# Design review: an antibody Fv against Rickettsia prowazekii glutaredoxin 1

The target is glutaredoxin 1 from Rickettsia prowazekii, a member of a family of small thiol-disulfide exchange proteins.

Target sequence: MNKSILHTIIIYTLASCPYCIKAKALLDKKNVIYEEIEVSNLTQEEKEKFIKKSGGKSTVPQIFIDNMHVGGCDDLFNLEKEGRLDKLLEHQPKN

Starting Fv: VH: QVQLVQSGAEVKKPGASVKVSCKAFGYTFTDGFIHWVRQAPGQGLEWVGWIFPYTGKTNYAQKFQGRVTMTRDTSISTAYMELSRLRSDDTAVYYCARQDLETMFFLIWGQGTMVTVSS VL: DIQMTQSPSSVSASVGDRVTIACRASESIEDMLNWYQQRPGKAPQLLIYAATNLESGVPSRFSGSGSGTDFTLTINSLQPEDFATYYCQQAHIFPFTFGGGTKLEIK

Modelled complex:
């Protein structure tokens, strides 16, 4: 019997953003699969929804694990430093 | 201790290619980024791009897009930068520099590789 | 691309002097500015990161200040070993860019 539950990681980025590259590098080292959404490709309506989902923040990166807003690059690295990131990622699909 | 050791000086003719190596010692090669920065004689510093050795992903400054290729061999902890279709204004010292995953600066630099392009 | 403008391009000073070097970004880089020292024939070495943070092992006579577009590096009580070229570098947006450098010469 295969699980039908889909676990997701979504990261909102800009290609020119070094913090976005840094956040993605951490996720890559965890061997997890994530969806990247380039904010410059969003319509105005989609940007407004992104900001609302992000607690009013318009900056990148913004990271969501199973629809929970983790925050930005510093928030992701703080979870790693605290030893909490692996547990949040434990059910994610791996490369 | 932690260091980056680069290949030796190269003399090339215009139109040729050069491949510079950068071997990492004293740290886990895949735990950070390798950047390439060049410096023409008597001039300032110019960023060329980065490679992330864990994945092999790269990012190049637009000026070098189409002429530069950055690669790595994780089994020997070595990064490479290849620059093709060399011109005389590519004459420079080429540095590799490490950015640790948690930082936004270049703490560890290689000693530099002089590449001279002359006819 | 963010242009980084350093001034002066060179400065002559005596041991014991206080020296300031300015760096201006063409648009806001917040606090994402690094300072490097380069001695003749050597690779650059990090002095200050994120505008104000002194790297471990760097003498306390070095300090950085500024945010947004205007930044300074200050050397209090200049020493003979401080003869070098100094570069600012923004880490806010790719491509990373450097200032043109300031050559510090001892009078």
């Amino acid at each position: 019997m295969n699980k039908s539950i889909l676990h997701t990681i979504i990261i909102y980025t800009l290609a020119s953003c070094p913090y976005c590259i840094k956040a993605k590098a951490l996720l890559d080292k965890k061997n997890v699969i994530y969806e990247e959404i380039e904010v410059s490709n969003l319509t105005q309506e989609e940007k407004e929804k992104f900001i609302k989902k992000s607690g009013g923040k318009s900056t990148v990166p913004q990271i969501f694990i199973d629809n929970m807003h983790v925050g930005g690059c510093d928030d992701l690295f703080n979870l790693e430093k605290e030893g909490r990131l692996d547990k949040l990622l434990e059910h994610q699909p791996k490369n | 201790q932690v260091q980056l050791v680069q290949s030796g000086a190269e003399v090339k003719k215009p139109g040729a290619s050069v491949k510079v190596s950068c071997k990492a010692f004293g740290y886990t090669f895949t735990d950070g980024f390798i950047h390439w920065v060049r410096q023409a004689p008597g001039q300032g510093l110019e960023w060329v791009g980065w490679i992330f050795p864990y994945t092999g992903k790269t990012n190049y400054a637009q000026k070098f897009q189409g002429r530069v290729t950055m690669t790595r061999d994780t089994s020997i902890s070595t990064a490479y930068m290849e620059l093709s279709r060399l011109r005389s204004d590519d004459t420079a010292v080429y540095y590799c520099a490490r950015q640790d995953l948690e930082t936004m600066f270049f703490l560890i630099w290689g000693q530099g590789t002089m590449v001279t392009v002359s006819s | 691309d963010i242009q980084m403008t350093q001034s002066p391009s060179s400065v002559s000073a005596s041991v014991g002097d206080r020296v300031t070097i300015a760096c201006r970004a063409s648009e806001s880089i917040e606090d994402m500015l690094n300072w490097y020292q380069q001695r003749p024939g050597k690779a650059p070495q990090l002095l200050i990161y994120a505008a104000t943070n002194l790297e471990s092992g760097v003498p306390s006579r070095f300090s950085g200040s500024g945010s947004g577009t205007d930044f300074t590096l200050t050397i209090n009580s200049l020493q003979p070993e401080d003869f070098a070229t100094y570069y600012c570098q923004q880490a806010h947006i790719f491509p990373f860019t450097f200032g043109g450098g300031t050559k510090l010469e001892i009078k």

The site runs from the target's loop residues S16 and C17 along the helix spanning P18 to K29, and takes in N31 and F77. The light chain covers the S16 end and the heavy chain most of the rest. Numbering is sequential along each chain rather than by an antibody scheme.

All structures and binding outcomes here are predicted from modeled complexes, not measured. Each variant is built on and compared with the reference, the best design so far.

## 1. Heavy-chain L101I, M104L; light-chain F94Y

Initially, heavy-chain L101 rests on target A25, L26 and F77, and heavy-chain M104 on P18 and Y19. Light-chain F94 covers target S16, C17, P18 and I21, with a backbone-to-backbone hydrogen bond to S16. Predicted affinity worsens sharply. The model finds no reliable binding arrangement, so contacts cannot identify a cause.

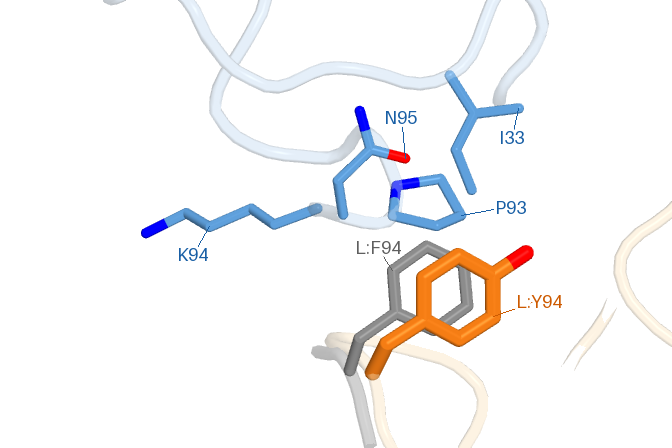
Light-chain F94Y, with the old binder overlaid on the new pose, shows the old side chain in gray, the new in orange and target I33, P93, K94 and N95 in blue. The close-ups each come from a single predicted structure, whose polar contacts are dashed; some don't hold up in repeat predictions, and the text doesn't count them.

## 2. Heavy-chain L101I; light-chain M32D, F94Y

Two mutations return alongside one at light-chain M32, which lies against target Y19. With these, the binder is predicted to bind far more avidly, and becomes the reference. Light-chain D32 adds a hydrogen bond to Y19, plausibly because a carboxylate suits the tyrosine hydroxyl. Light-chain Y94 keeps the phenylalanine's contacts, and heavy-chain I101 touches L26 and F77. The new bond may explain the gain, but no mutation is isolated.

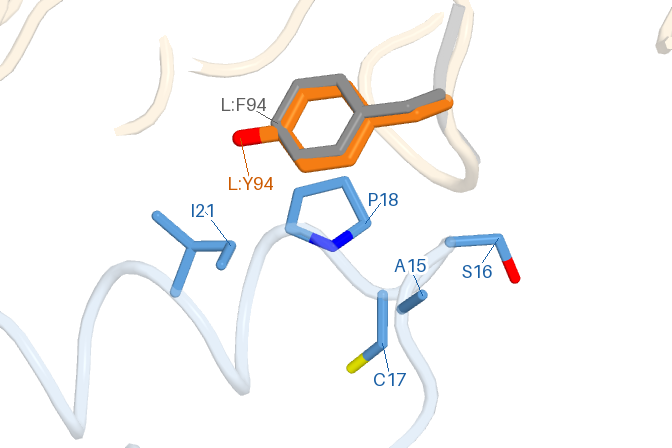
Light-chain F94Y is shown with target S16, C17, P18 and I21.

## 3. Heavy-chain K57Y; light-chain Y94F, F96V

Heavy-chain K57 forms a salt bridge with target D28, while light-chain Y94 covers the S16 loop and F96 meets P18. Computed binding falls below the reference. Light-chain F94 preserves the loop contacts, but V96 loses P18, and heavy-chain Y57 only grazes D28. The lost charge pair and packing probably outweigh a new hydrogen bond from heavy-chain T30 to target K29.

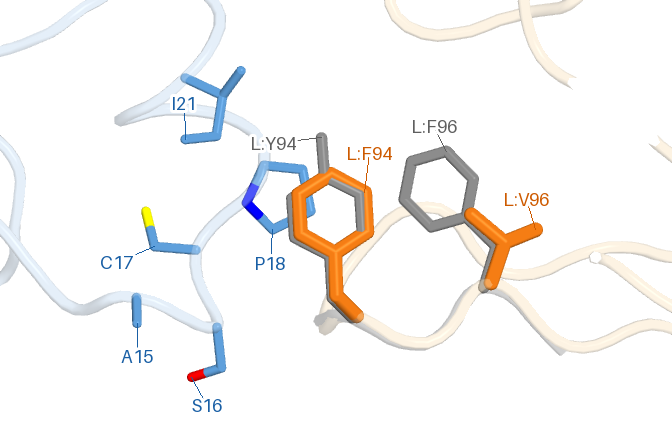
Light-chain Y94F and F96V appear beside target S16, C17, P18 and I21.

## 4. Heavy-chain T103L, M104G; light-chain Y94F

Heavy-chain T103 brushes target K22, heavy-chain M104 spans P18, Y19 and K22, and light-chain Y94 covers the loop. Modeled affinity drops steeply. Heavy-chain G104 has no lasting contact, although L103 gains a backbone hydrogen bond to target K22 and heavy-chain F105 reaches P18 and Y19. Heavy-chain I101 loses target L26, and heavy-chain E102 nears the like-charged target E80. Removing the side chain at 104 likely unsettles CDR-H3.

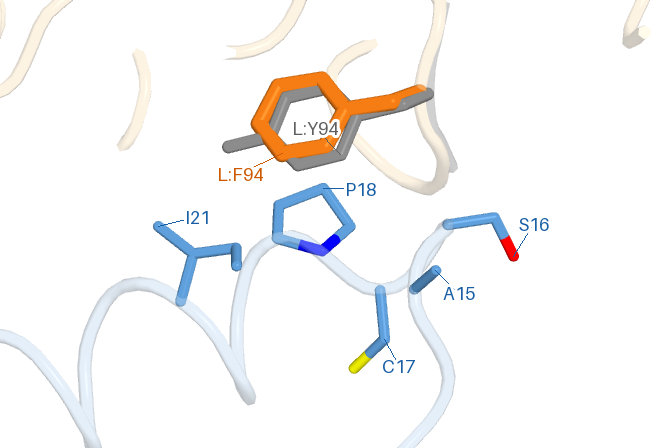
Light-chain Y94F is drawn with target S16, C17, P18 and I21.

## 5. Heavy-chain I101F, T103L; light-chain I93S

Heavy-chain I101 contacts target L26 and F77, heavy-chain T103 skims K22, and light-chain I93 leans on S16. With these mutations, the binder is expected to bind less avidly. Heavy-chain F101 adds target A25 and K29, heavy-chain L103 stays marginal, and light-chain S93 scarcely reaches S16 and P18. Lost packing at S16 or an awkward fit of the ring could be responsible.

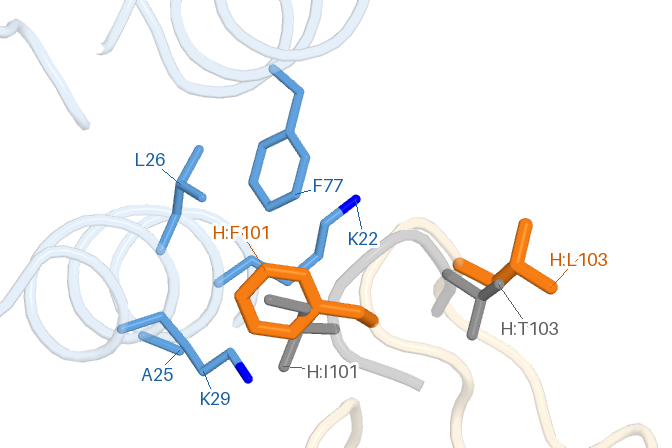
Heavy-chain I101F and T103L are shown with target K22, A25, L26, K29 and F77.

## 6. Heavy-chain Y54W, T103Q, M104W; light-chain D32L

Heavy-chain Y54 lies on target D28 and K29 and hydrogen-bonds to N31. Heavy-chain T103 and M104 sit by target K22, and light-chain D32 bonds to Y19. The prediction places this variant far below the reference. No dependable complex emerges. Two bulky tryptophans and the removal of Y19's polar partner are possible causes.

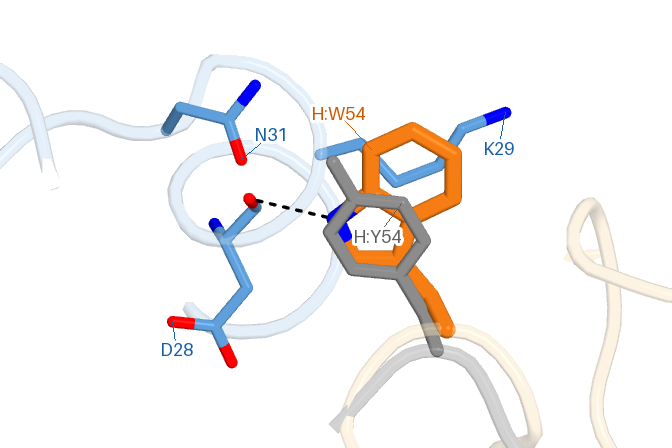
Heavy-chain Y54W appears with target D28, K29 and N31.

## 7. Heavy-chain G32A, Y54H, M104L

In the heavy chain, G32 has no stable contact, Y54 meets target D28, K29 and N31, and M104 covers target P18, Y19 and K22. Predicted affinity is about unchanged, and the reference stays. Heavy-chain H54 adds a hydrogen bond to the target's D28 backbone, L104 matches methionine's contacts, and A32 remains uninvolved. The mutations appear tolerated together, with no net gain from the extra bond.

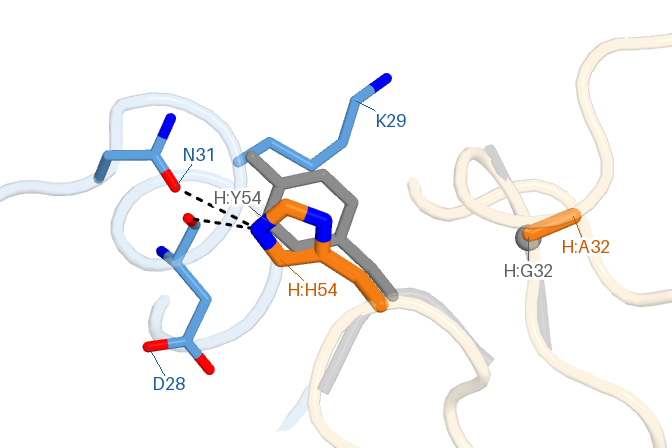
Heavy-chain Y54H and G32A are drawn with target D28, K29 and N31.

## 8. Heavy-chain E102S, L107D; light-chain A91V

Heavy-chain E102 hydrogen-bonds through its backbone to target K22 and touches F77. Heavy-chain L107 has no regular partner, and light-chain A91 grazes target P18 and Y19. With this set, the binder is predicted to bind more avidly, and all three mutations enter the reference. Their contacts are unchanged, while heavy-chain T30 gains a backbone hydrogen bond to target K29. Removing a negative charge near target E80 may help, as may indirect effects on loop shape.

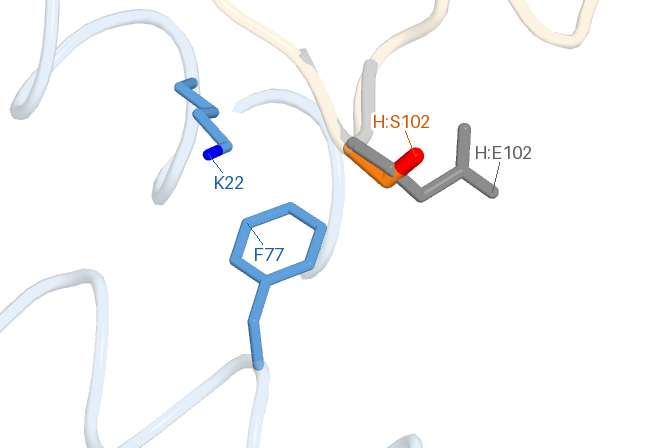
Heavy-chain E102S is shown with target K22 and F77.

## 9. Heavy-chain M104L, F105V; light-chain I93M

Heavy-chain M104 covers target P18, Y19 and K22, heavy-chain F105 has no persistent contact, and light-chain I93 touches S16. Computed binding ranks below the reference. The new residues reproduce those contacts, but heavy-chain I101 loses target L26. F105 may support CDR-H3 from within, a role valine could be too small to fill.

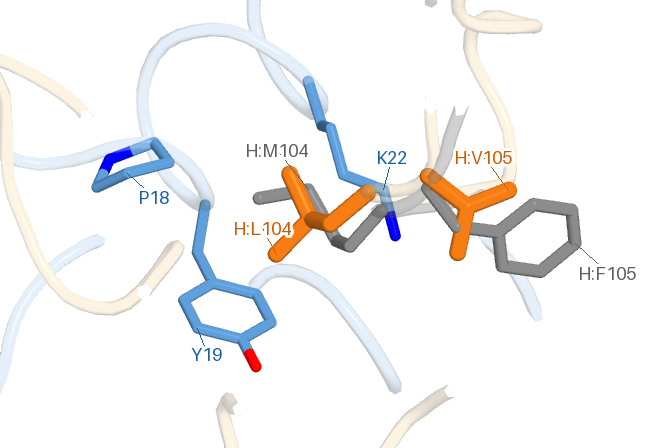
Heavy-chain M104L and F105V appear with target P18, Y19 and K22.

## 10. Heavy-chain I101L, S102D, M104L; light-chain D32Q

Heavy-chain I101 now touches target A25 and L26, S102 meets target K22 and F77, and M104 shares target Y19 with light-chain D32. Predicted affinity worsens. These contacts survive, and heavy-chain L101 adds K29 and F77, but heavy-chain T30 loses its bond to K29. That loss, or the acid restored at 102, may contribute.

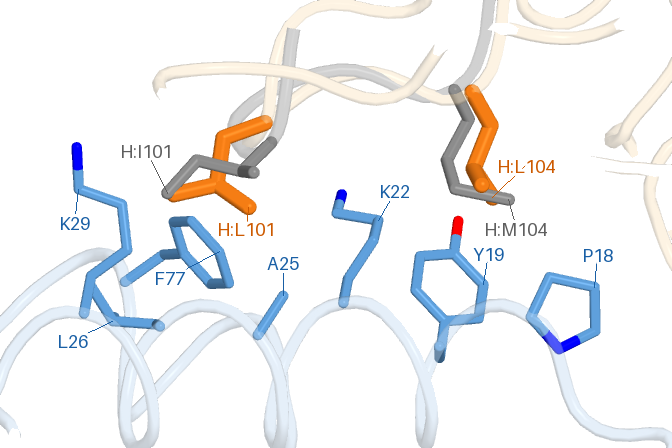
Heavy-chain I101L and M104L are drawn with target P18, Y19, K22, A25, L26, K29 and F77.

## 11. Heavy-chain I101N; light-chain H92Y, Y94F, F96T

Heavy-chain I101 sits on target A25 and L26. Light-chain Y94 and F96 press against target P18, which light-chain H92 only skims. With these mutations, the binder is expected to bind far less avidly. Its placement becomes uncertain. Polar residues at heavy-chain 101 and light-chain 96 probably suit their nonpolar patches poorly.

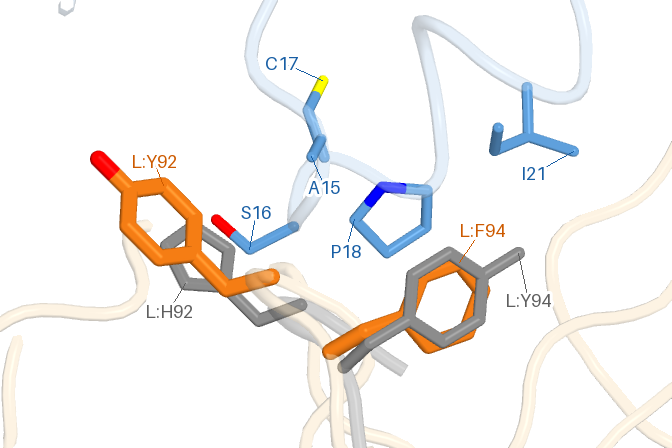
Light-chain Y94F and H92Y are shown with target S16, C17, P18 and I21.

## 12. Heavy-chain Y54H, M104L; light-chain E30R, I93M

Heavy-chain Y54 and M104 contact the K29 and P18 ends of the target helix, respectively. Light-chain E30 has no settled contact, and I93 touches target S16. The prediction puts this variant slightly above the reference, which it replaces. Heavy-chain H54 again bonds to the D28 backbone, light-chain R30 brushes Y19, and the other two keep their packing. Since the heavy-chain pair also occurs in the neutral variant 7, the source of this small gain is unclear.

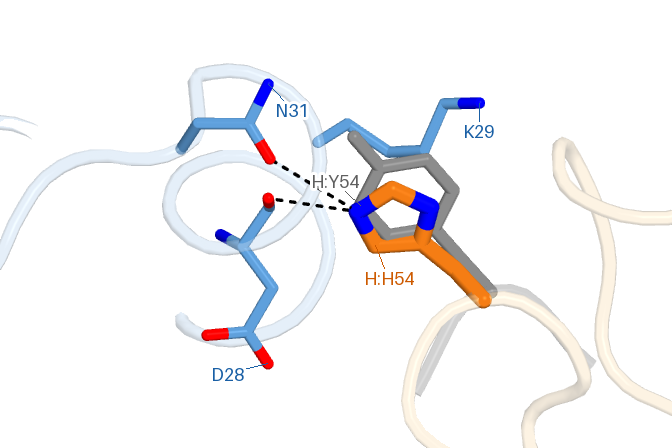
Heavy-chain Y54H appears beside target D28, K29 and N31.

## 13. Heavy-chain H54Y, I101F, S102A; light-chain R30V

In the heavy chain, H54 bonds to target D28 and N31, I101 covers target A25, L26 and F77, and S102 meets target K22 and F77. Light-chain R30 grazes Y19. Modeled affinity declines. Heavy-chain F101 and A102 retain their contacts, but Y54 lacks the D28 backbone bond and T30 loses a bond to target K29. Light-chain V30 and M93 lose target Y19 and S16, respectively. Several small losses may add up.

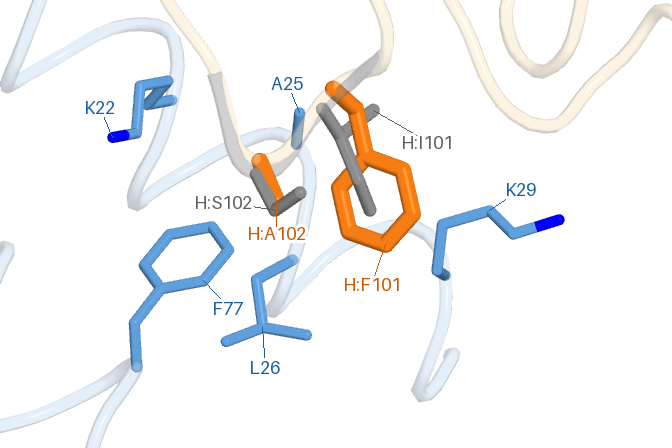
Heavy-chain I101F and S102A are drawn with target K22, A25, L26, K29 and F77.

## 14. Heavy-chain S102F; light-chain R30E, M93S

Heavy-chain S102 contacts target K22 and F77, light-chain R30 skims Y19, and light-chain M93 rests on S16. With this set, the binder is predicted to bind slightly less avidly. Heavy-chain F102 extends to target E80 and K81, but heavy-chain I101 loses A25. Light-chain E30 leaves Y19, and S93 makes only glancing contact. The added packing may partly offset these losses.

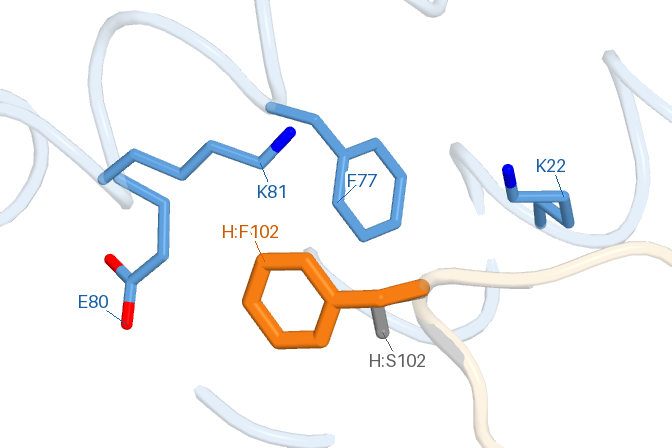
Heavy-chain S102F is shown with target K22, F77, E80 and K81.

## 15. Heavy-chain D31Y; light-chain V91M, Y94I

Heavy-chain D31 forms a salt bridge with target K29. Light-chain V91 brushes target P18, and Y94 covers target S16, C17, P18 and I21. Computed binding lands far below the reference. Heavy-chain Y31 touches K29 without pairing charges, while light-chain I94 keeps the backbone bond to S16 but loses C17 and P18. Both losses likely matter, and a new hydrogen bond from light-chain R30 to Y19 does not compensate.

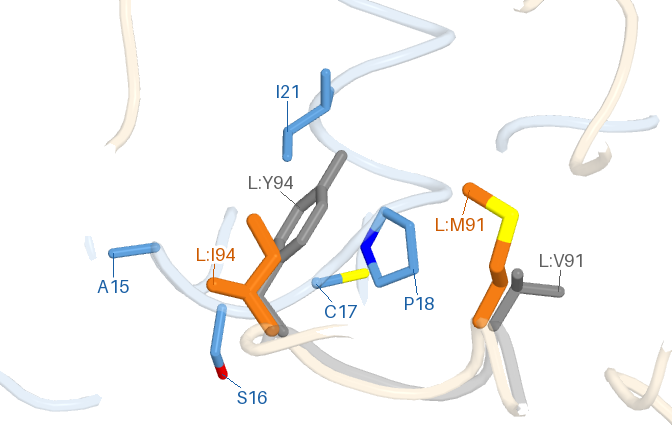
Light-chain Y94I and V91M appear with target S16, C17, P18 and I21.

## 16. Heavy-chain W50I, I101Q, S102I

Heavy-chain W50 lies against target I21, while I101 and S102 together cover target K22, A25, L26 and F77. Predicted affinity worsens greatly. The modeled complex is too uncertain to assign contacts. Shrinking the side chain at 50 and making 101 polar plausibly weakens two hydrophobic anchors at once.

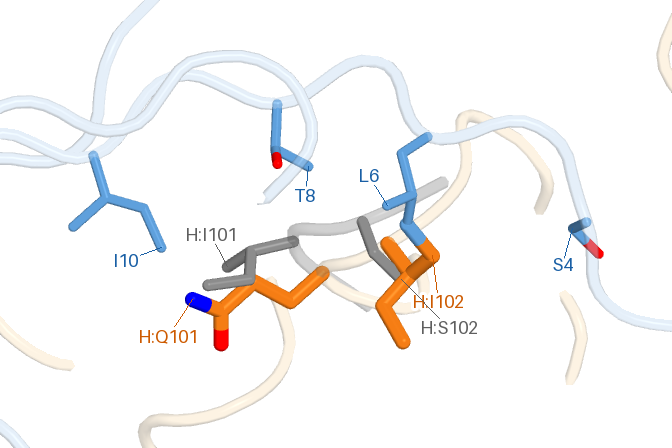
Heavy-chain I101Q and S102I are drawn with target S4, L6, T8 and I10, the old binder overlaid on the new pose.

## 17. Heavy-chain D31K, W50L, S102D

Heavy-chain D31 pairs with target K29, W50 contacts target I21, and S102 meets target K22 and F77. With these mutations, the binder is expected to bind far less avidly. It adopts a different pose, with heavy-chain D102 salt-bridging to target K49, and heavy-chain K31 and L50 grazing L6 and N67. Repulsion from K29 and reduced packing at I21 may disfavor the original site.

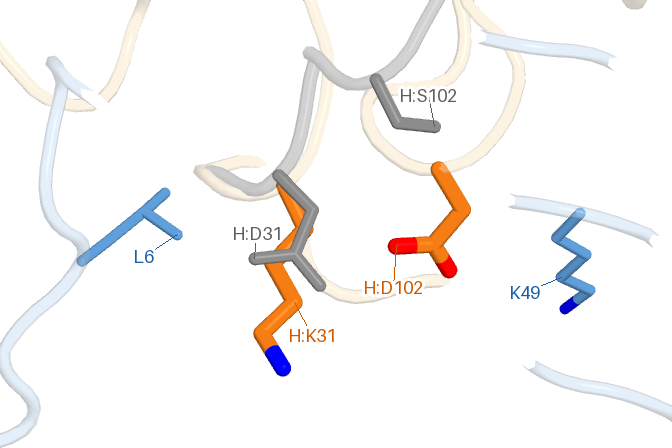
Heavy-chain S102D and D31K are shown with target L6 and K49, the old binder overlaid on the new pose.

## The resulting design and what the target wants

Variant 12 is the best design overall, with predicted binding far better than the start. It carries heavy-chain Y54H, L101I, E102S, M104L and L107D, and light-chain E30R, M32D, A91V, I93M and F94Y.

Final Fv: VH: QVQLVQSGAEVKKPGASVKVSCKAFGYTFTDGFIHWVRQAPGQGLEWVGWIFPHTGKTNYAQKFQGRVTMTRDTSISTAYMELSRLRSDDTAVYYCARQDISTLFFDIWGQGTMVTVSS VL: DIQMTQSPSSVSASVGDRVTIACRASESIRDDLNWYQQRPGKAPQLLIYAATNLESGVPSRFSGSGSGTDFTLTINSLQPEDFATYYCQQVHMYPFTFGGGTKLEIK

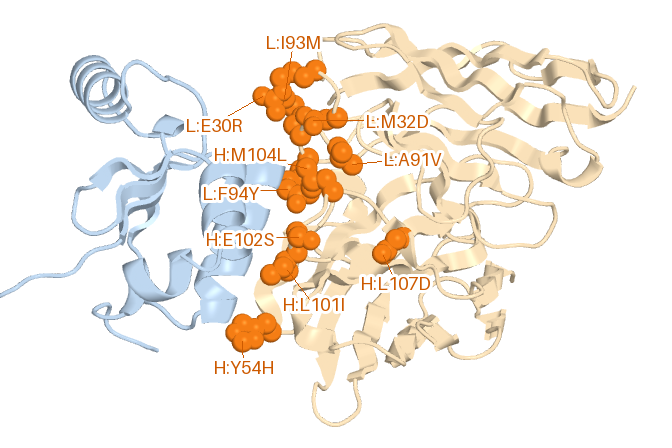
The whole final complex shows the target in pale blue, the binder in pale orange and side chains that differ from the start as orange spheres.

Because mutations come in groups, preferences at single positions are inferences. The predictions favor a hydrophobic center: aromatics at light-chain 94 and 96 around target P18, and heavy-chain W50 against I21. Heavy-chain F33 and F52 also line the helix but are never varied. Isoleucine is favored at heavy-chain 101, facing target A25, L26 and F77. Methionine or leucine can serve at heavy-chain 104, and isoleucine or methionine at light-chain 93.

Around that center, the predictions favor matched polar partners: heavy-chain D31 for target K29, heavy-chain K57 for D28, histidine or tyrosine at heavy-chain 54 for N31, and light-chain D32 for Y19. Heavy-chain 102 bonds to target K22 through its backbone, and a small neutral serine suffices.

The predictions disfavor combinations that break either salt bridge, put a polar residue or phenylalanine at heavy-chain 101, restore an acid at 102, or place glycine or tryptophan at 104. They also argue against trading the rings at heavy-chain 50 and 105 or light-chain 94 and 96 for smaller, nonaromatic side chains.